Scientist: A glutamate is the only charged residue at this site on acyl-CoA thioesterase, among mostly hydrophobic and small polar neighbours.

The target is: MTYTTQRKVRFEHCDPAGIVFYPRYFEMINATVEDWFEEVVQSGFNQLVASGRSVPTVAIETQFHAPSRLGENLAFHLVPLHAGRTSLKLEITATSKEQNRLTCQVTVVLIDLTTGRPLPWPETMRQHFSRNDT

The starting nanobody, numbered sequentially rather than by an antibody scheme, is: EVQLVESGGGLVQPGRSLTLSCAASGFTFSGAMMGWYRQAPGKQRELVALIWGRNTADADSVKGRFTISRDNAKNSIYLQMNSLRPEDTALYYCAKGEFIISGSDTMMRLYWGQGTQVTVSS

The two are predicted to dock like this:
């Protein structure tokens, strides 16, 4: 199931020409991943830390297809691609007016905050990582 | 070299407040993942609070009584501890997390201070 959120391009995201400065996309991408964990996985980052766990981002690969401008509404789409024992790869795309603005793959790892070592995903989380409902 | 120096511990009565400080050096401080941990006698070290970028979170064990904060100008993090209880008695450690990728392995290295003792008793 594709998870989708809407984000407005604001002054803070843009260069002087009103075009999104590319590092600002990563703030929006990260927020989309955080929202997905809270709303879909039902294990938001504050809940994870409260139980001594974290999901740091370990890799990001991005292609930028077209510029985005001040005032546009961007749809950020998230789909889980692959769940390893301790890792999860997500695909995030951003679109506006049905045009693809970027394609991003993000890999996160579940980490024990006391030992610093990776942990296997509990089944209560893994059940949300499947693409088979699409 | 990563250096973390805790201060502000002491003896306090139940229900009172205390602020711990941790001065950091030897790394780029702004935005770094840092936290407070504690170890009570005979128990394992446990996470108390974490700060990363603009985000913070508390462990369930402190139930929102403790607040972590950061001052980038002073290269310091703080732990405001309110409504202290005898079970909060522990050695409190400042920690810095560092993400390490080695080949296909991914882990977080933790750097620790020497700790500051907090004792809550009548």
């Amino acid at each position: 199931m594709t998870y989708t959120t809407q984000r407005k391009v604001r002054f803070e995201h843009c260069d002087p020409a009103g075009i999104v400065f590319y590092p600002r996309y990563f703030e929006m991408i990260n927020a989309t991943v955080e929202d997905w964990f809270e709303e879909v996985v039902q294990s938001g980052f504050n809940q994870l830390v409260a139980s001594g766990r974290s999901v740091p981002t370990v890799a990001i690969e991005t292609q930028f297809h077209a510029p985005s401008r001040l005032g546009e509404n961007l749809a950020f789409h998230l789909v889980p691609l692959h769940a390893g024992r301790t890792s999860l790869k997500l695909e995030i795309t951003a679109t506006s007016k049905e045009q693809n603005r970027l394609t991003c793959q993000v890999t996160v790892v579940l980490i024990d905050l006391t030992t610093g070592r990776p942990l296997p995903w509990p089944e209560t989380m893994r059940q949300h990582f499947s693409r088979n409902d699409t | 070299e990563v250096q973390l120096v805790e201060s502000g511990g002491g003896l306090v009565q139940p229900g009172r407040s205390l602020t711990l400080s941790c001065a950091a050096s030897g790394f780029t401080f702004s935005g770094a993942m840092m936290g407070w941990y504690r170890q009570a006698p005979g128990k394992q070290r446990e996470l108390v609070a974490l700060i990363w970028g603009r985000n913070t979170a508390d462990a369930d064990s402190v139930k929102g009584r403790f607040t972590i904060s950061r001052d980038n100008a002073k290269n310091s993090i703080y732990l405001q501890m309110n409504s202290l209880r005898p079970e909060d008695t522990a050695l409190y450690y400042c920690a810095k997390g560092e993400f390490i990728i080695s080949g296909s392995d991914t882990m977080m290295r933790l750097y620790w201070g020497q700790g500051t003792q907090v004792t809550v008793s009548s």

Colleague: Every structure here, like every gain, loss or tie, is computed rather than measured.

Scientist: If the binder carries L110G, in CDR3, does binding get stronger?

Colleague: No, it is predicted to weaken. Neither version has a reliable pose, so contacts cannot explain why. The start remains the incumbent, the best design so far, on which each trial builds.

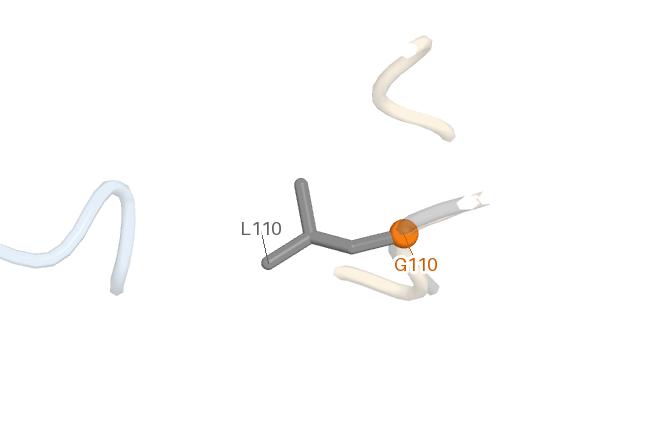
L110G, with the old binder overlaid on the new pose: old side chain gray, new orange, and no target residue (blue elsewhere) near enough to draw. Throughout, dashed lines are the polar contacts of just the one model drawn; only those that persist from model to model count as bonds in the text.

Scientist: Does F99G, also in CDR3, help or harm?

Colleague: It harms predicted binding. Glycine removes an aromatic ring and adds flexibility, but without a dependable pose for either design, the cause stays open.

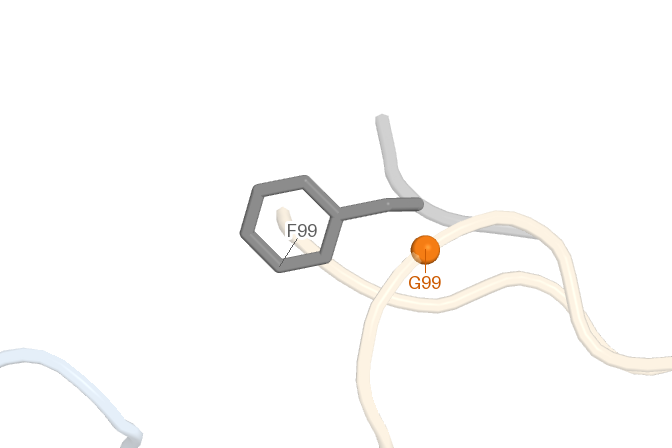
F99G, with the old binder overlaid on the new pose and no target residue nearby.

Scientist: Does L110F improve on the incumbent?

Colleague: Yes, predicted binding improves greatly. A credible pose appears, with binder Phe110 against the target's loop residues Thr114 and Gly116. A flat ring may cover that loop better than leucine or glycine can. This becomes the incumbent.

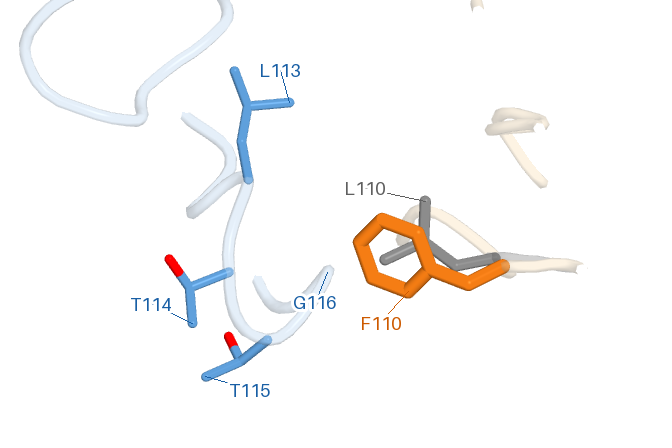
L110F beside target Leu113, Thr114, Thr115 and Gly116.

Scientist: Does the F99Y variant bind more tightly or more loosely?

Colleague: More tightly, as modelled. Binder Phe99 rests on target Pro56 and Ile111. Tyrosine keeps the Pro56 contact and hydrogen-bonds to target Ser54, so its added hydroxyl probably explains the gain, even as binder Phe110 loses target Thr114. The substitution carries forward.

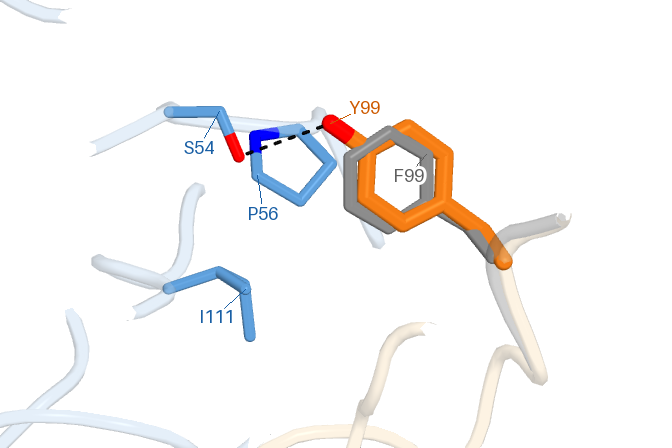
F99Y beside target Ser54, Pro56 and Ile111.

Scientist: Is D58Y with T106F a better binder?

Colleague: No, it is predicted to be far poorer. In CDR2, position 58 only grazes target Ala50 either way. In CDR3, Phe106 adds target Pro56 to threonine's contact with Val58. However, binder Trp52 leaves target Val49, and binder Asp60 loses its packing and backbone hydrogen bond with Ala50. Those losses may outweigh the gain, though neither substitution can be blamed alone.

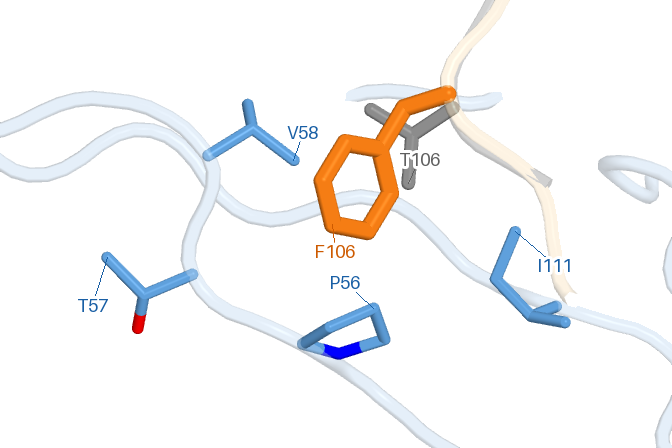
T106F beside target Pro56, Thr57, Val58 and Ile111.

Scientist: Is N55R with F110H worth synthesizing for tighter binding?

Colleague: Likely so: predicted binding improves. In CDR2, Asn55 has no steady partner, whereas Arg55 forms a salt bridge with the target's glutamate, Glu34. His110 trades phenylalanine's contact with target Gly116 for packing on Thr114 and a hydrogen bond to the Leu113 backbone. Binder Tyr37 also settles against Leu113 and Thr114, and the backbone of binder Thr56 bonds to target Asn46. The substitutions share the credit, and both join the incumbent.

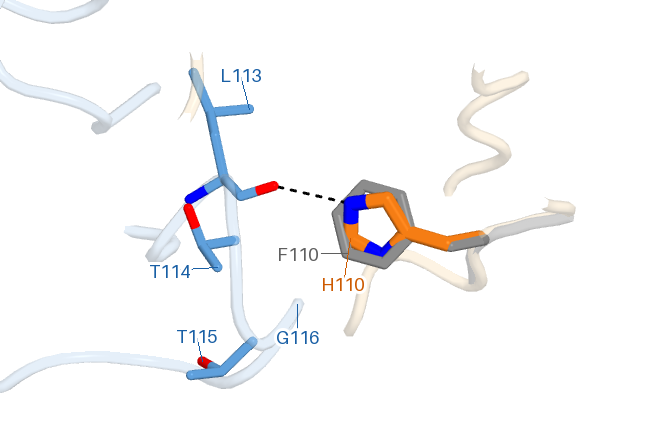
F110H beside target Leu113, Thr114, Thr115 and Gly116.

Scientist: Would Y99V strengthen binding?

Colleague: No, it is expected to weaken it sharply. Valine keeps target Pro56 but loses Ile111 and the Ser54 hydrogen bond, presumably for want of reach and a hydroxyl. Contacts with target Thr114 and Asn46 also go, and new packing by binder Thr106 and Met108 does not compensate.

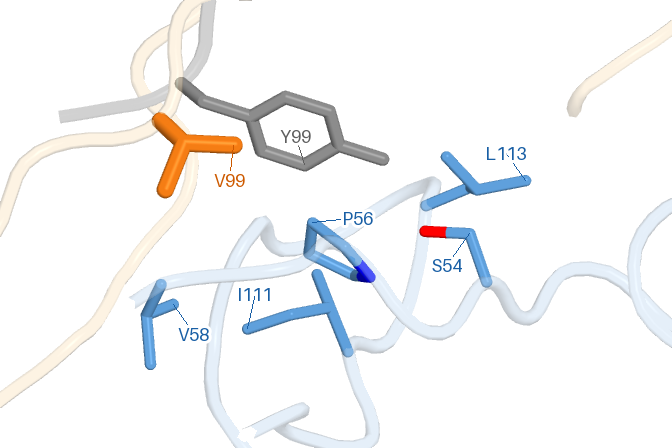
Y99V beside target Ser54, Pro56 and Ile111.

Scientist: Plainly, does T106F with M108T help or harm?

Colleague: It harms predicted binding badly. In the incumbent's CDR3, Thr106 lies on target Val58, while Met108 lies on target Leu113 and makes a backbone hydrogen bond with Gly116. The variant has no trustworthy pose, and the two effects cannot be separated.

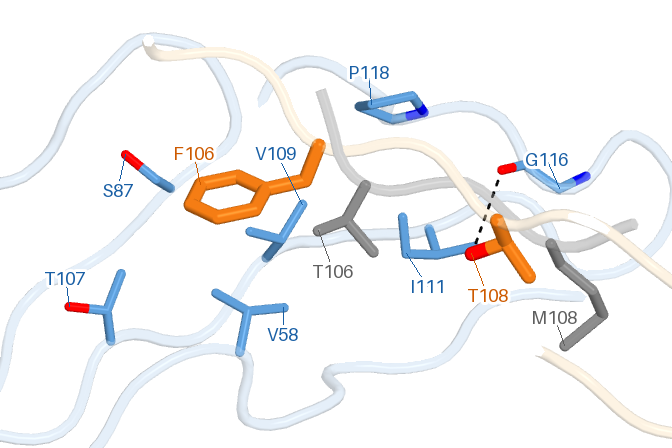
T106F and M108T near target Val58, Val109, Ile111 and Gly116.

Scientist: Does T56H with S104N improve binding?

Colleague: No, computed binding declines steeply. Binder Thr56 bonds to target Asn46 through its backbone, and Ser104 in CDR3 just brushes target Thr86, Val109 and Pro118. The variant cannot be placed reliably, and those contacts do not explain so large a drop.

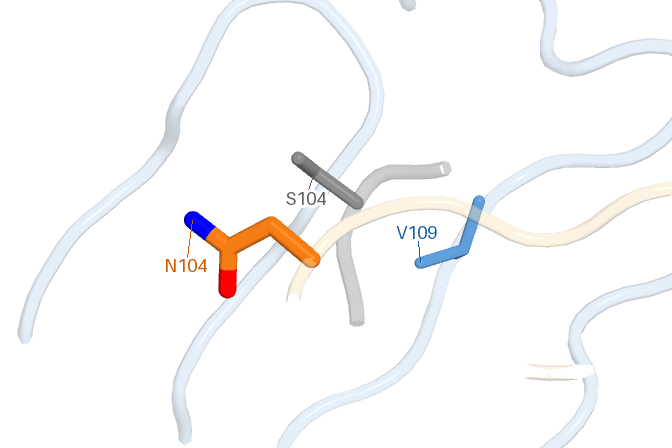
S104N, overlaid on the earlier pose, beside target Val109.

Scientist: Is binding tighter or looser with I101V and T106R?

Colleague: Looser, by prediction. Binder Ile101 and Thr106 both cover target Val58; Val101 has no steady contact, and Arg106 moves to target Gly116. Binder Met107 now meets target Val58 and Val109, and binder Asp105 forms a salt bridge with target Arg117. CDR3 seems to rearrange into a poorer fit despite these new contacts.

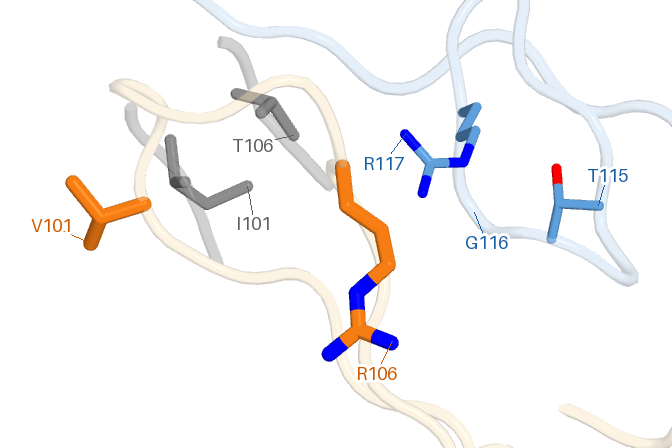
T106R and I101V, with the old binder overlaid on the new pose, and target Thr115, Gly116 and Arg117.

Scientist: Does A57Y make a better binder?

Colleague: No, a much poorer one is predicted. Ala57 in CDR2 sits against target Val49, and with tyrosine no convincing pose emerges. There may be room for a methyl group but not a ring.

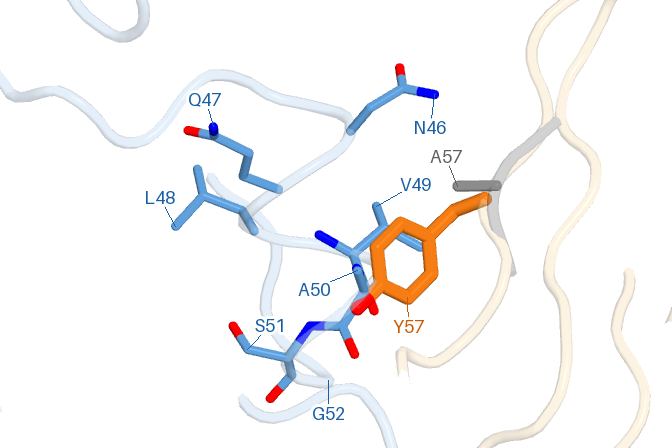
A57Y, overlaid on the earlier pose, beside target Asn46 through Gly52.

Scientist: Is G103Y worth making?

Colleague: No, it is expected to bind worse. Gly103 in CDR3 skims target Val58 and Val109, while tyrosine finds no lasting contact. The loop may need glycine's small size or backbone freedom.

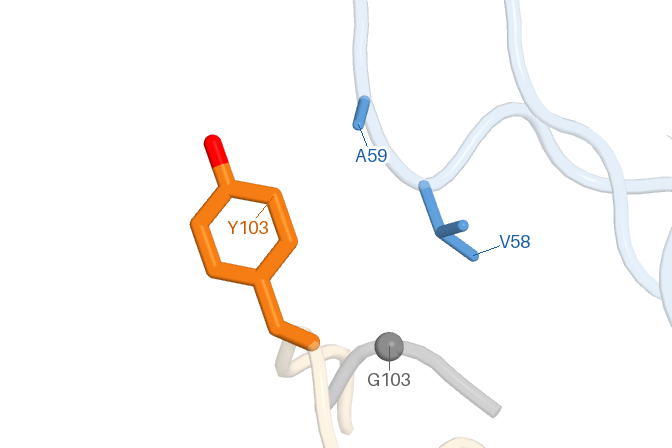
G103Y near target Val58 and Ala59.

Scientist: With R55Y, does binding get stronger?

Colleague: No, modelled binding weakens greatly. Tyrosine loses the salt bridge to target Glu34 and finds no other partner. Binder Tyr37 also loses its packing on target Leu113 and Thr114, and binder Thr56 its bond to Asn46. This suggests that arginine's charge pairing steadies the wider interface.

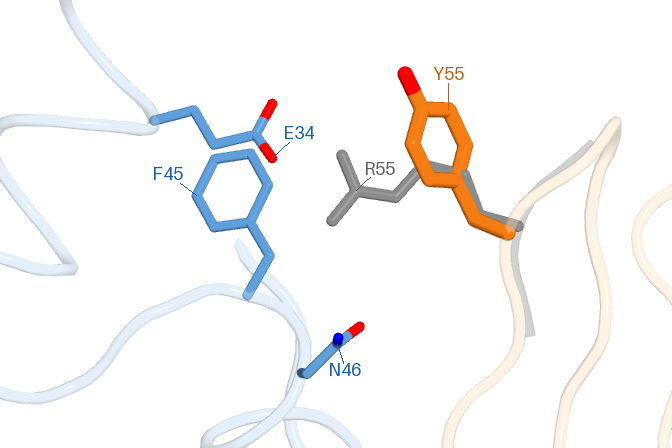
R55Y near target Glu34, Phe45 and Asn46.

Scientist: Does A57Q with T106Y help or harm?

Colleague: It does severe harm, in the prediction. Binder Ala57 and Thr106 rest on target Val49 and Val58 respectively, and enlarging both leaves no reliable pose. Crowding at either position is plausible.

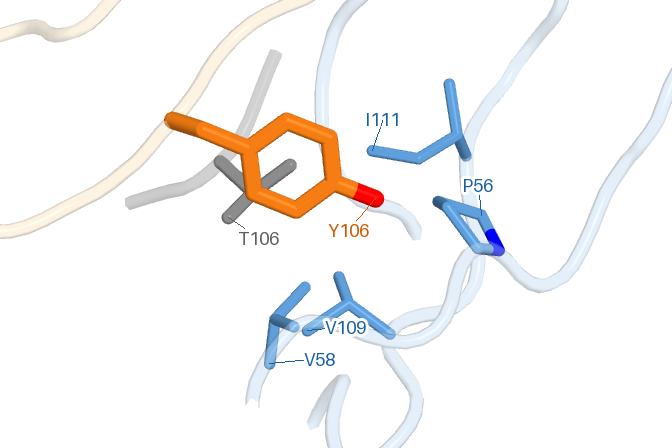
T106Y, overlaid on the earlier pose, beside target Pro56, Val58, Val109 and Ile111.

Scientist: Does R55K with M107L improve on the incumbent?

Colleague: No, predicted binding declines. Lysine keeps the charge but hardly reaches target Glu34, perhaps because it is shorter than arginine. In CDR3, Met107 only grazes target Ile111 and Gly116, whereas Leu107 packs against Val109 and Ile111 and bonds backbone to backbone with Gly116. Binder Thr106, meanwhile, shifts from target Val58 to Gly116. Either substitution could be responsible.

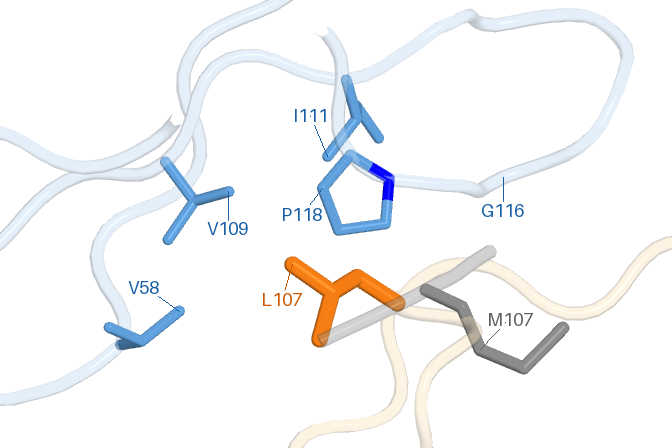
M107L beside target Val109, Ile111 and Gly116.

Scientist: Does R55K with M108Q bind more tightly or more loosely?

Colleague: Far more loosely, as modelled, and the pose becomes uncertain. The pair replaces both the arginine at target Glu34 and the hydrophobic methionine on target Leu113. The drop exceeds that of the other R55K trial, hinting that polar glutamine suits Leu113 poorly, though no trial isolates it.

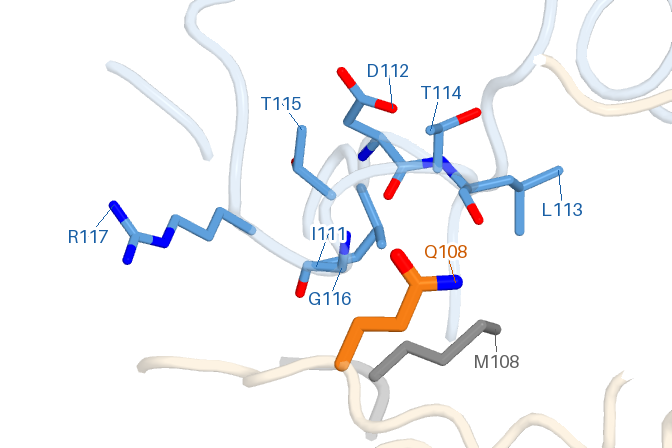
M108Q, overlaid on the earlier pose, beside target Ile111 through Arg117.

Scientist: Is the M107F version a better binder?

Colleague: No, they are predicted to be on a par, so the incumbent stays. Phenylalanine, like methionine, only brushes target Ile111 and Gly116, which may be why the exchange matters little.

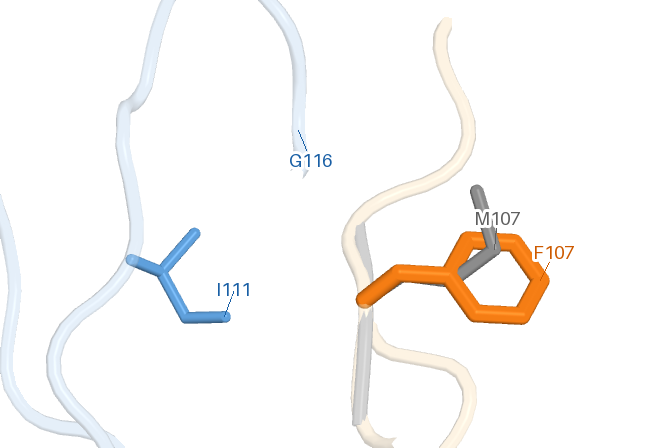
M107F near target Ile111 and Gly116.

Scientist: Is T106P worth synthesizing?

Colleague: No, it is expected to bind worse. Proline keeps threonine's contact with target Val58 and adds Val109, so contacts do not explain the loss. Its rigid backbone may strain CDR3.

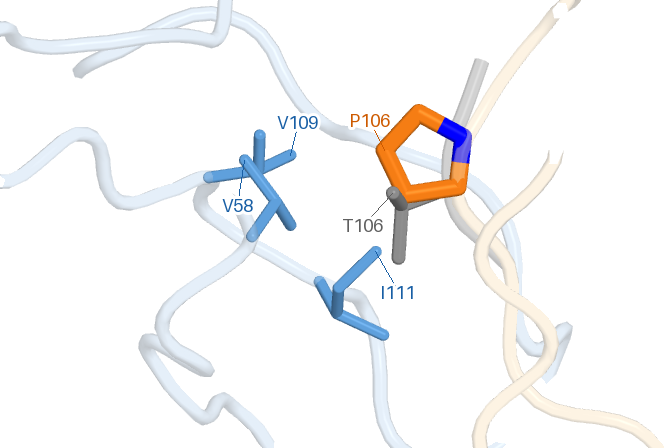
T106P beside target Val58, Val109 and Ile111.

Scientist: Which design ranks best overall?

Colleague: The one carrying N55R, F99Y and L110H, predicted to bind far better than the start, with moderate confidence in its interface.

Its sequence is: EVQLVESGGGLVQPGRSLTLSCAASGFTFSGAMMGWYRQAPGKQRELVALIWGRRTADADSVKGRFTISRDNAKNSIYLQMNSLRPEDTALYYCAKGEYIISGSDTMMRHYWGQGTQVTVSS

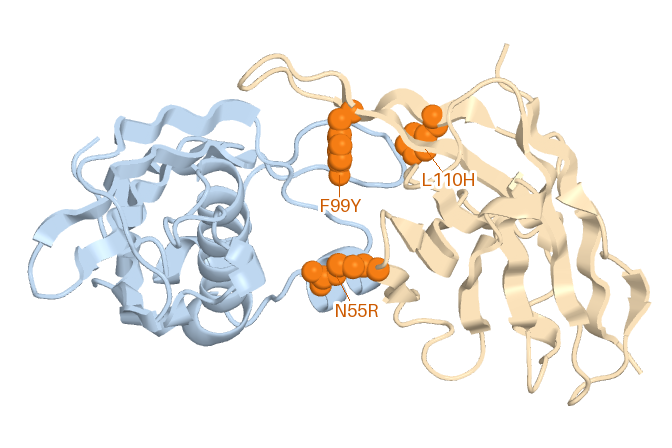
The final complex, target pale blue and binder pale orange, with side chains that differ from the start as orange spheres.

Scientist: What does this target want from a binder?

Colleague: The predictions favor three polar anchors on the binder: arginine at 55 to reach target Glu34, tyrosine at 99 to bond with Ser54 while covering Pro56 and Ile111, and a ring at 110, histidine in the best design, against the loop around Leu113.

They also favor keeping the surrounding packing: binder Leu47, Leu50, Trp52 and Ala57 around target Val49, binder Asp60 on target Ala50, binder Ile101 and Thr106 on target Val58, and binder Tyr37 and Met108 on target Leu113.

In the binder, they disfavor shrinking 99 or 110, replacing Arg55, and adding bulk at 57 or 103. Every replacement of Thr106 or Met108 also fares worse, though only T106P appears alone. Extra contacts in one place are no sign of a better design overall.